# Mutations at a nanobody interface with Coprothermobacter NADH-quinone oxidoreductase

The nanobody covers a patch of Coprothermobacter NADH-quinone oxidoreductase built from helix, strand and loop residues, with both nonpolar and polar side chains. All structures and outcomes here are computed predictions, not measurements.

Target sequence: MSLLPGVEQSKLQRYGLNGEGEREIVDVDVLKLLEFITDFKDVLRFITITAYPEEDRLFMQYHFSYGNWVCSLKLPVPEDKTVPSITPLLPAADWAEREIMDLFDIKFSNHPRPKRLIIPDDAKRGIYLDF

Starting nanobody sequence: QVQLAETGGGLVQPGGARTLSCAASESILGLYTVGWYRQAPGKPRELVAEITLYGDTTYGDSLKGRFTISRDNAANTVNLQMNNLAPEDTALYYCNAKRYDGDDEYDYWGQGTQVTVSS

Here is the predicted structure of the unmutated complex.
Amino acid sequence: MSLLPGVEQSKLQRYGLNGEGEREIVDVDVLKLLEFITDFKDVLRFITITAYPEEDRLFMQYHFSYGNWVCSLKLPVPEDKTVPSITPLLPAADWAEREIMDLFDIKFSNHPRPKRLIIPDDAKRGIYLDF
Amino acid sequence: QVQLAETGGGLVQPGGARTLSCAASESILGLYTVGWYRQAPGKPRELVAEITLYGDTTYGDSLKGRFTISRDNAANTVNLQMNNLAPEDTALYYCNAKRYDGDDEYDYWGQGTQVTVSS
């Protein structure tokens, strides 16, 4: 069985991940997202965050890699469009979160640098909501 | 609107122990920094302990390492274990949940639970 060296299988199974194939996608809530980051930030590489609408609801995916294996955590965005920032745990996420905030008007609670990245402060947020 | 409910207060003898629990009307773990504060009569409200959404903890200096804050993800609660209680620990203990979203700040308080040490 091909396993990811340095990645504990029991930790992967906690999230419904097998560590097999080229890509796995799993659903998470905010608690599992934060637990995942804590478990794997030293062994998986952060790629980026994407956001998109699906059936009148907004979703985000957090993408990580280990070699050729890609793990995507799918998080439903609440109606108030507020999710926790992962930047305090994973500084590499800073620009991705700021970009998502500007494009989709999603608020990242407790983000250490809340200033907008792409759109000036006086610009209307959410210009990509019709995505 | 987040509503917070504290439980676990009551009368306890000196040297005793108590666990306070804070529950919320909606999930607060993973989005809020949750803290325990206390206020004795005639004194300002003071921080007892807080735990961030990332698991970092902070304690008030007056506690001398006797109190422990923890999260119970399965129960969706934040708990305060208090050991070796003394009369000076008598106070109304409040749960607080706070977060900020850019320029907006959210700060919610429970009604408090009374802890009374000795007669």

Numbering runs sequentially along each chain, without an antibody scheme. Initially, the binder's first binding loop, CDR1, sets Leu29 against target Leu31, and its own Leu31 against target Val83 and Pro84. In CDR2, Tyr54 lies among target Leu34, Ser85, Pro88 and Leu89, while CDR3 reaches target Lys107 and Asn110. Each design is made from and compared with the current lead, the best design so far.

## Glycine 30 to tryptophan

This mutation weakens predicted binding relative to the starting design. Binder Gly30 only grazes target Val30, Leu31, Leu34 and Pro84. A bulky indole may not fit there, but the variant cannot be placed reliably, so the cause is uncertain.

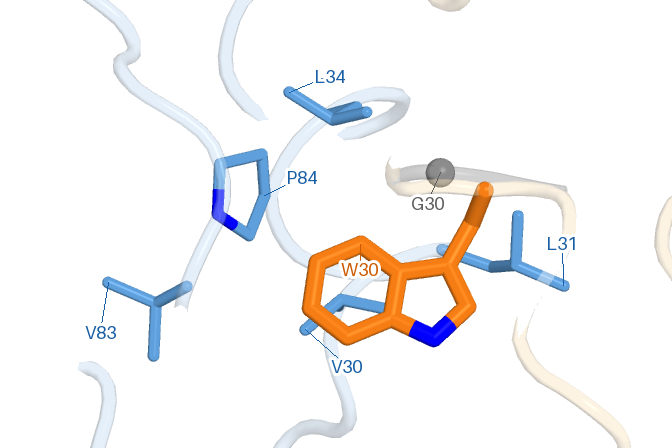
Glycine 30 to tryptophan, overlaid on the earlier pose, with the old residue gray, the new one orange, and target Val30, Leu31, Leu34, Val83 and Pro84 blue. Dashes in these pictures mark polar contacts in a single prediction; some don't hold up in repeat predictions, and the text doesn't count them.

## Leucine 29 to glutamine, tyrosine 54 to phenylalanine, aspartate 104 to leucine

After these mutations, predicted binding is reduced. They put a polar group where binder Leu29 meets target Leu31, remove the Tyr54 hydroxyl that probably bonds to the target Ser85 backbone, and delete the charge pairing with target Lys107. No dependable pose emerges, and the three effects cannot be separated.

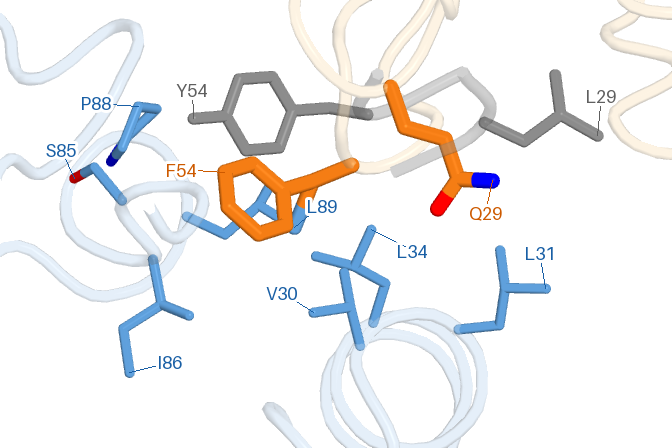
Tyrosine 54 to phenylalanine and leucine 29 to glutamine, with target Leu31, Leu34, Ser85, Pro88 and Leu89.

## Aspartate 104 to phenylalanine

In this variant, the modelled interaction is weakened. Binder Asp104 forms a salt bridge with target Lys107 that an uncharged ring cannot keep. That loss is a plausible cause, although the variant's contacts are unresolved.

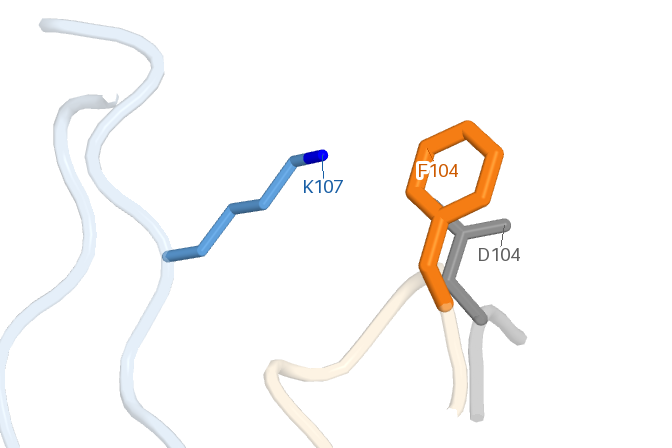
Aspartate 104 to phenylalanine, overlaid on the earlier pose, with target Lys107.

## Arginine 99 to tyrosine

Per the model, this mutation boosts affinity, and the design becomes the current lead. Binder Arg99 skims target Asp80, Thr82, Ser109 and Asn110, whereas Tyr99 rests against Ser109, perhaps because a flat ring settles more readily than a flexible, charged chain. Elsewhere, binder Ile28 gains target Leu31, binder Tyr54 gains target Asn110, and binder Leu31 trades target Val83 and Pro84 for Val30.

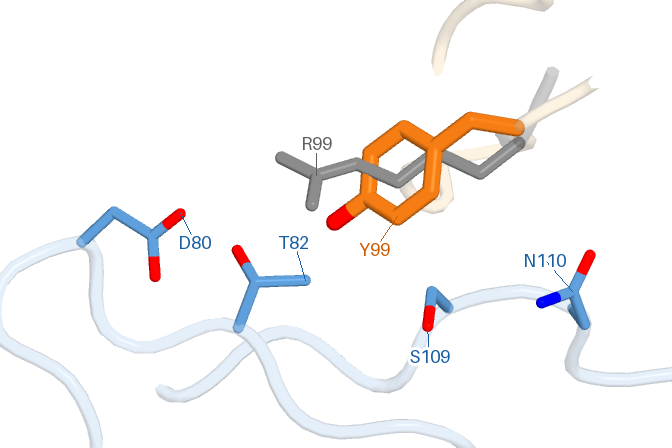
Arginine 99 to tyrosine, with target Asp80, Thr82, Ser109 and Asn110.

## Glycine 30 to tyrosine

The computed effect on binding is unfavorable. Where glycine only brushes target Leu31, the ring contacts both Val30 and Leu31. Binder Leu31 regains target Pro84, but binder Ile28 loses target Leu31, suggesting that in this setting the ring competes with existing packing.

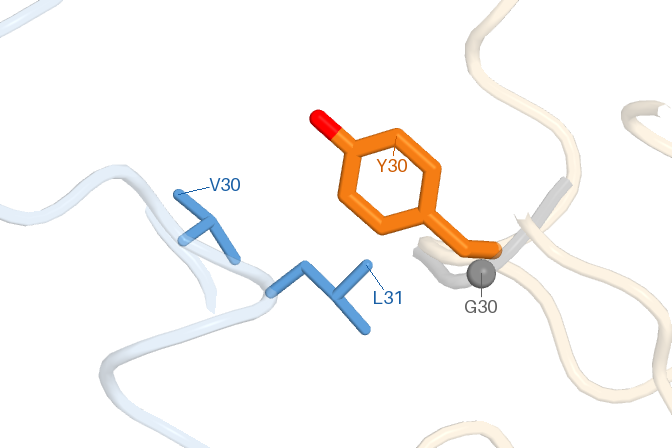
Glycine 30 to tyrosine, with target Val30 and Leu31.

## Tyrosine 100 to serine

Introduced into the current lead, this mutation loosens predicted binding. Binder Tyr100 lies against target Asn110 and shares a backbone-to-backbone hydrogen bond with it, while serine hardly reaches target Ser109 or Asn110. The larger side chain may help hold the backbone in bonding position.

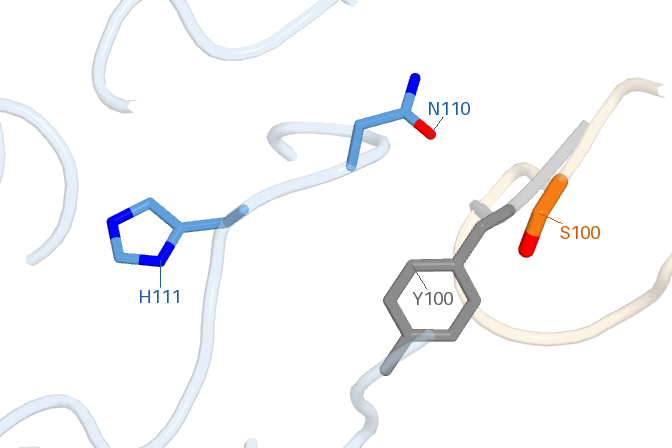
Tyrosine 100 to serine, with target Asn110 and His111.

## Glycine 30 to serine, leucine 53 to isoleucine, aspartate 103 to phenylalanine

Predicted binding is greatly weakened relative to the current lead. In the lead, binder Gly30 grazes target Leu31, Leu53 contacts target Pro84, and Asp103 forms a salt bridge with target Lys107. Reduced loop flexibility, altered branching or lost charge could each matter, but no trustworthy pose is available to distinguish them.

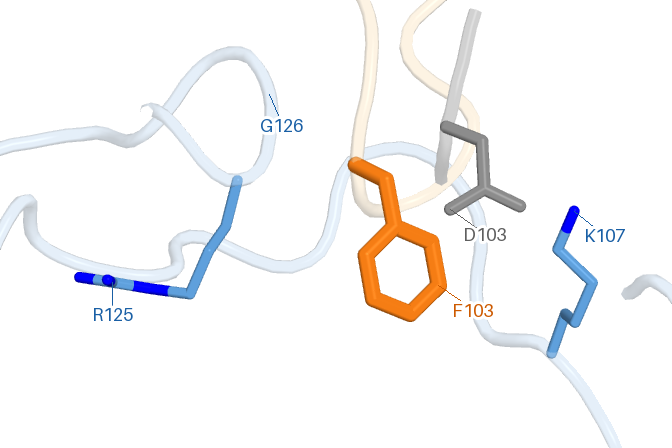
Aspartate 103 to phenylalanine, with target Lys107, Arg125 and Gly126.

## Aspartate 101 to valine

After this mutation, predicted binding is greatly improved, and valine is carried forward alongside Tyr99. Binder Asp101 forms a salt bridge with target Lys107, whereas valine packs against both Lys107 and Ser109. Binder Tyr100 gains a hydrogen bond to the target Asn110 backbone, although Tyr99 loses its packing and Asp103 its salt bridge. Position 101 may be better used covering the lysine's hydrocarbon stem than pairing with its charge, since exposed salt bridges compete with water.

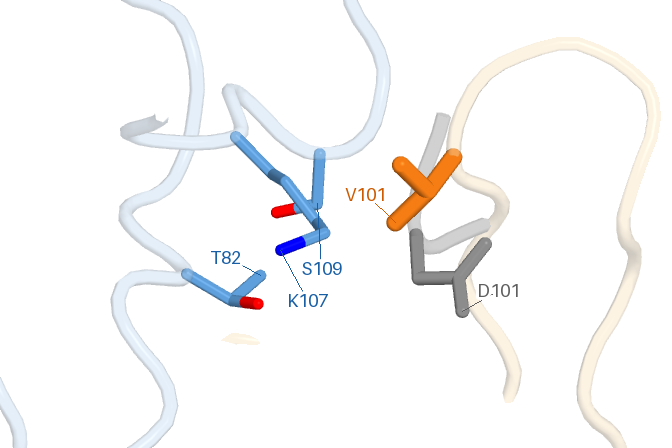
Aspartate 101 to valine, with target Thr82, Lys107 and Ser109.

## Tyrosine 54 to proline

In this variant, the modelled interaction is weakened. Proline keeps the contact with target Pro88 but gives up Leu89 and the hydrogen bond to the Ser85 backbone. The binder shifts, bringing its Leu29 onto target Leu34 and Thr38 and its Gly30 backbone into a hydrogen bond with target Asn110. Binder Ile28, Leu31 and Leu53 all lose packing, and the gains apparently do not compensate.

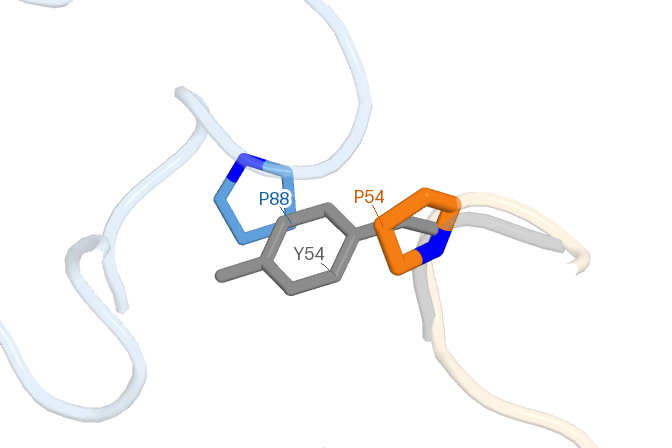
Tyrosine 54 to proline, with the old binder overlaid on the new pose beside target Pro88.

## Glycine 30 to tyrosine, tyrosine 32 to leucine, tyrosine 54 to proline

Per the model, this combination boosts affinity, and all three mutations enter the current lead. In a shifted pose, binder Tyr30 replaces glycine's glancing contacts with packing against target Val30, Leu34 and Pro84, and its backbone bonds to Asn110. Binder Leu32 reaches target Pro88 and Asn110, where Tyr32 has no steady partner. Pro54 again retains only target Pro88.

Binder Leu29 gains target Leu34 and Glu35, and Leu53 moves from target Pro84 to Leu89, while binder Ile28 and Leu31 lose contacts. Tyr30 and Pro54 are each unfavorable alone, so the mutations appear to cooperate, perhaps because the shift makes room for the ring. The contribution of Leu32 is not isolated.

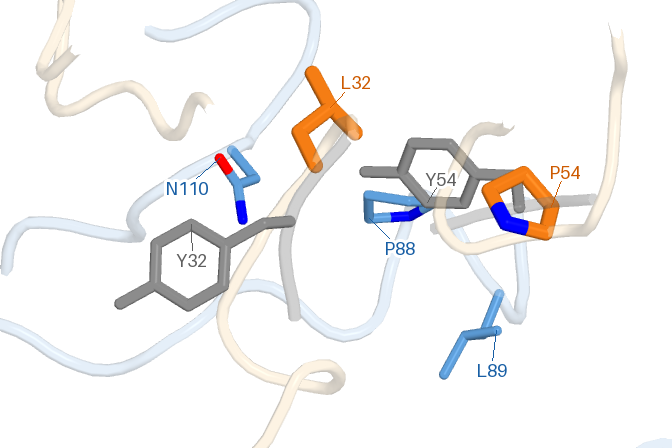
Tyrosine 54 to proline and tyrosine 32 to leucine, with the old binder overlaid on the new pose beside target Pro88, Leu89 and Asn110.

## Tyrosine 30 to phenylalanine, leucine 32 to tyrosine, valine 101 to proline

The computed effect on binding is strongly unfavorable. The binder loses the Tyr30 hydroxyl, gains bulk beside target Pro88 and Asn110, and replaces the valine covering target Thr82, Lys107 and Ser109 with a backbone-constraining proline. The complex is too uncertain to assign blame.

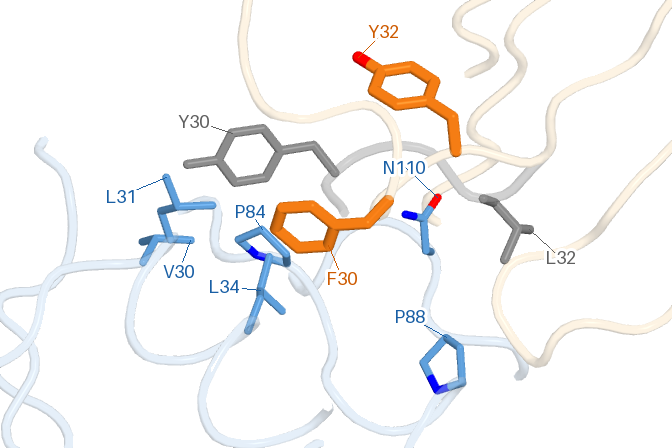
Tyrosine 30 to phenylalanine and leucine 32 to tyrosine, overlaid on the earlier pose, with target Val30, Leu34, Pro84, Pro88 and Asn110.

## Proline 54 to phenylalanine, tyrosine 99 to serine, tyrosine 100 to asparagine

Built into the current lead, these mutations sharply loosen predicted binding. Binder Phe54 adds target Leu89, Asn100 adds hydrogen bonds to the backbone of target Asn110 and His111, and position 99 stays peripheral. The pose moves, however: binder Tyr30 leaves target Val30 and Leu34 and bonds to the Thr82 backbone, while binder Leu29 trades target Glu35 for Val30 and Leu31. Losing the Tyr30 packing may outweigh the added bonds.

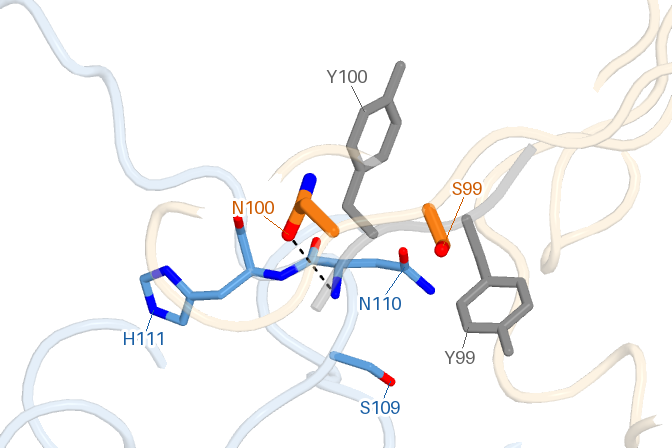
Tyrosine 100 to asparagine and tyrosine 99 to serine, with target Ser109, Asn110 and His111.

## Serine 27 to threonine

This mutation weakens predicted binding relative to the current lead. Threonine, larger by a methyl group, presses against target Leu31, which serine only skims. The contacts do not explain the decline.

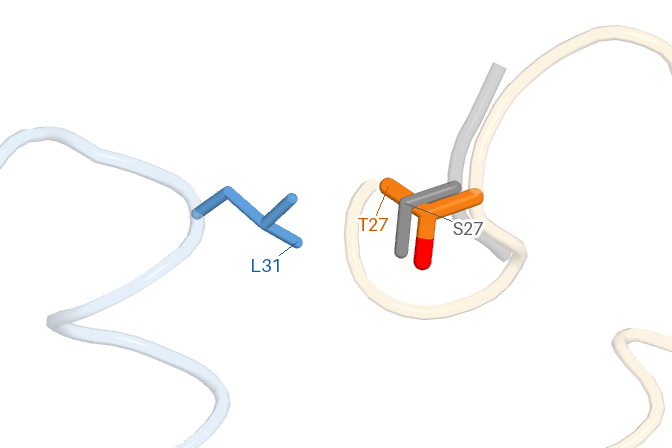
Serine 27 to threonine, with target Leu31.

## Leucine 53 to tryptophan

After this mutation, predicted binding is greatly reduced. Binder Leu53 contacts target Leu89, while tryptophan spans Leu34, Pro88 and Leu89, and binder Tyr100 gains contacts with target Asn110 and His111. These gains leave the result unexplained and show that more contact need not mean a better design.

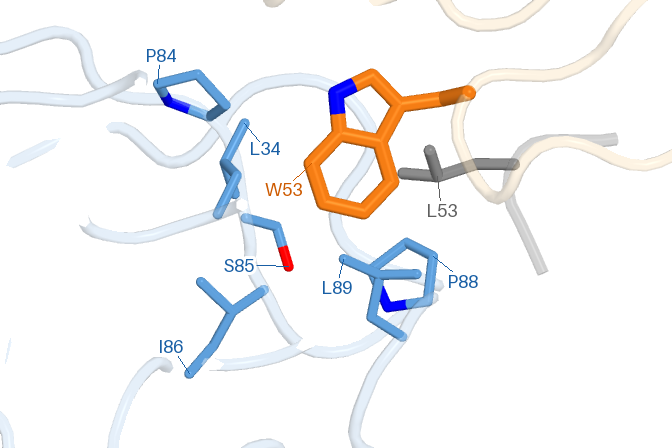
Leucine 53 to tryptophan, with target Leu34, Pro84, Pro88 and Leu89.

## Tyrosine 30 to histidine, leucine 32 to tyrosine, leucine 53 to phenylalanine

In this variant, the modelled interaction is much weaker. Histidine offers a smaller, more polar ring to target Val30, Leu34 and Pro84, and aromatics replace the leucines at target Pro88 and Leu89. A poorer fit is plausible, though no reliable structure confirms it.

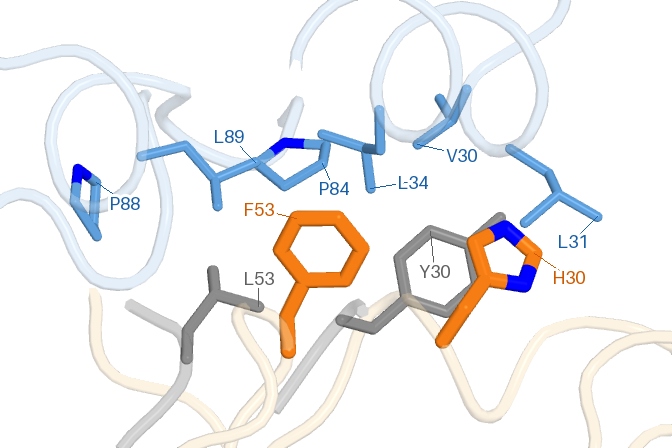
Tyrosine 30 to histidine and leucine 53 to phenylalanine, with target Val30, Leu34, Pro84, Pro88 and Leu89.

## Tyrosine 30 to tryptophan, leucine 53 to glutamine, proline 54 to tyrosine

Per the model, these mutations greatly lower affinity. They enlarge the ring at target Val30, Leu34 and Pro84, put an amide beside target Leu89, and remove the proline lying against target Pro88. Any of these could disturb the packing, but the variant's placement is unresolved.

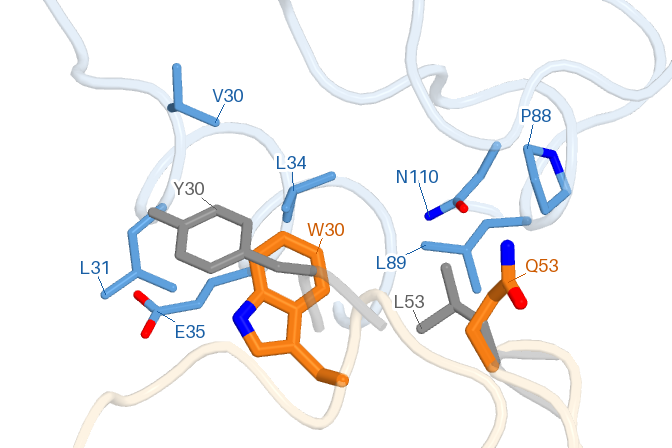
Tyrosine 30 to tryptophan and leucine 53 to glutamine, overlaid on the earlier pose, with target Val30, Leu34, Pro88, Leu89 and Asn110.

## The final design and what the target favors

The best design combines glycine 30 to tyrosine, tyrosine 32 to leucine, tyrosine 54 to proline, arginine 99 to tyrosine and aspartate 101 to valine. Its predicted binding is far better than that of the start, and its interface is modelled with confidence.

Final sequence: QVQLAETGGGLVQPGGARTLSCAASESILYLLTVGWYRQAPGKPRELVAEITLPGDTTYGDSLKGRFTISRDNAANTVNLQMNNLAPEDTALYYCNAKYYVGDDEYDYWGQGTQVTVSS

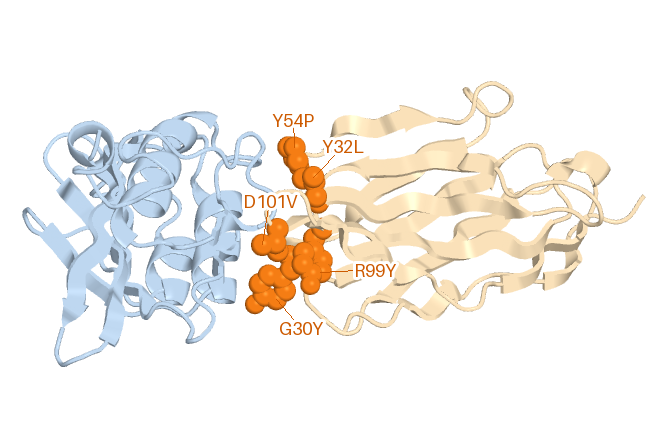
The final complex, with the target pale blue, the binder pale orange, and side chains that differ from the start as orange spheres.

The predictions favor nonpolar packing from CDR1 and CDR2. Binder Leu29 covers target Leu34 and Glu35, and the Tyr30 ring covers target Val30, Leu34 and Pro84. Moderately sized aliphatic residues, binder Leu32, Leu53 and Pro54, cover target Pro88 and Leu89, with Tyr30, Leu32 and Pro54 favored as a set. In CDR3, the predictions favor Tyr100 with its backbone bonded to target Asn110, and a small hydrophobic Val101 against target Thr82, Lys107 and Ser109. Tyrosine is preferred to arginine at binder position 99, although it ends up peripheral.

In the binders where they are tried, the predictions disfavor tryptophan at 30 or 53, serine at 100, threonine at 27 and phenylalanine at 104, as well as added contacts that come at the cost of the Tyr30 packing.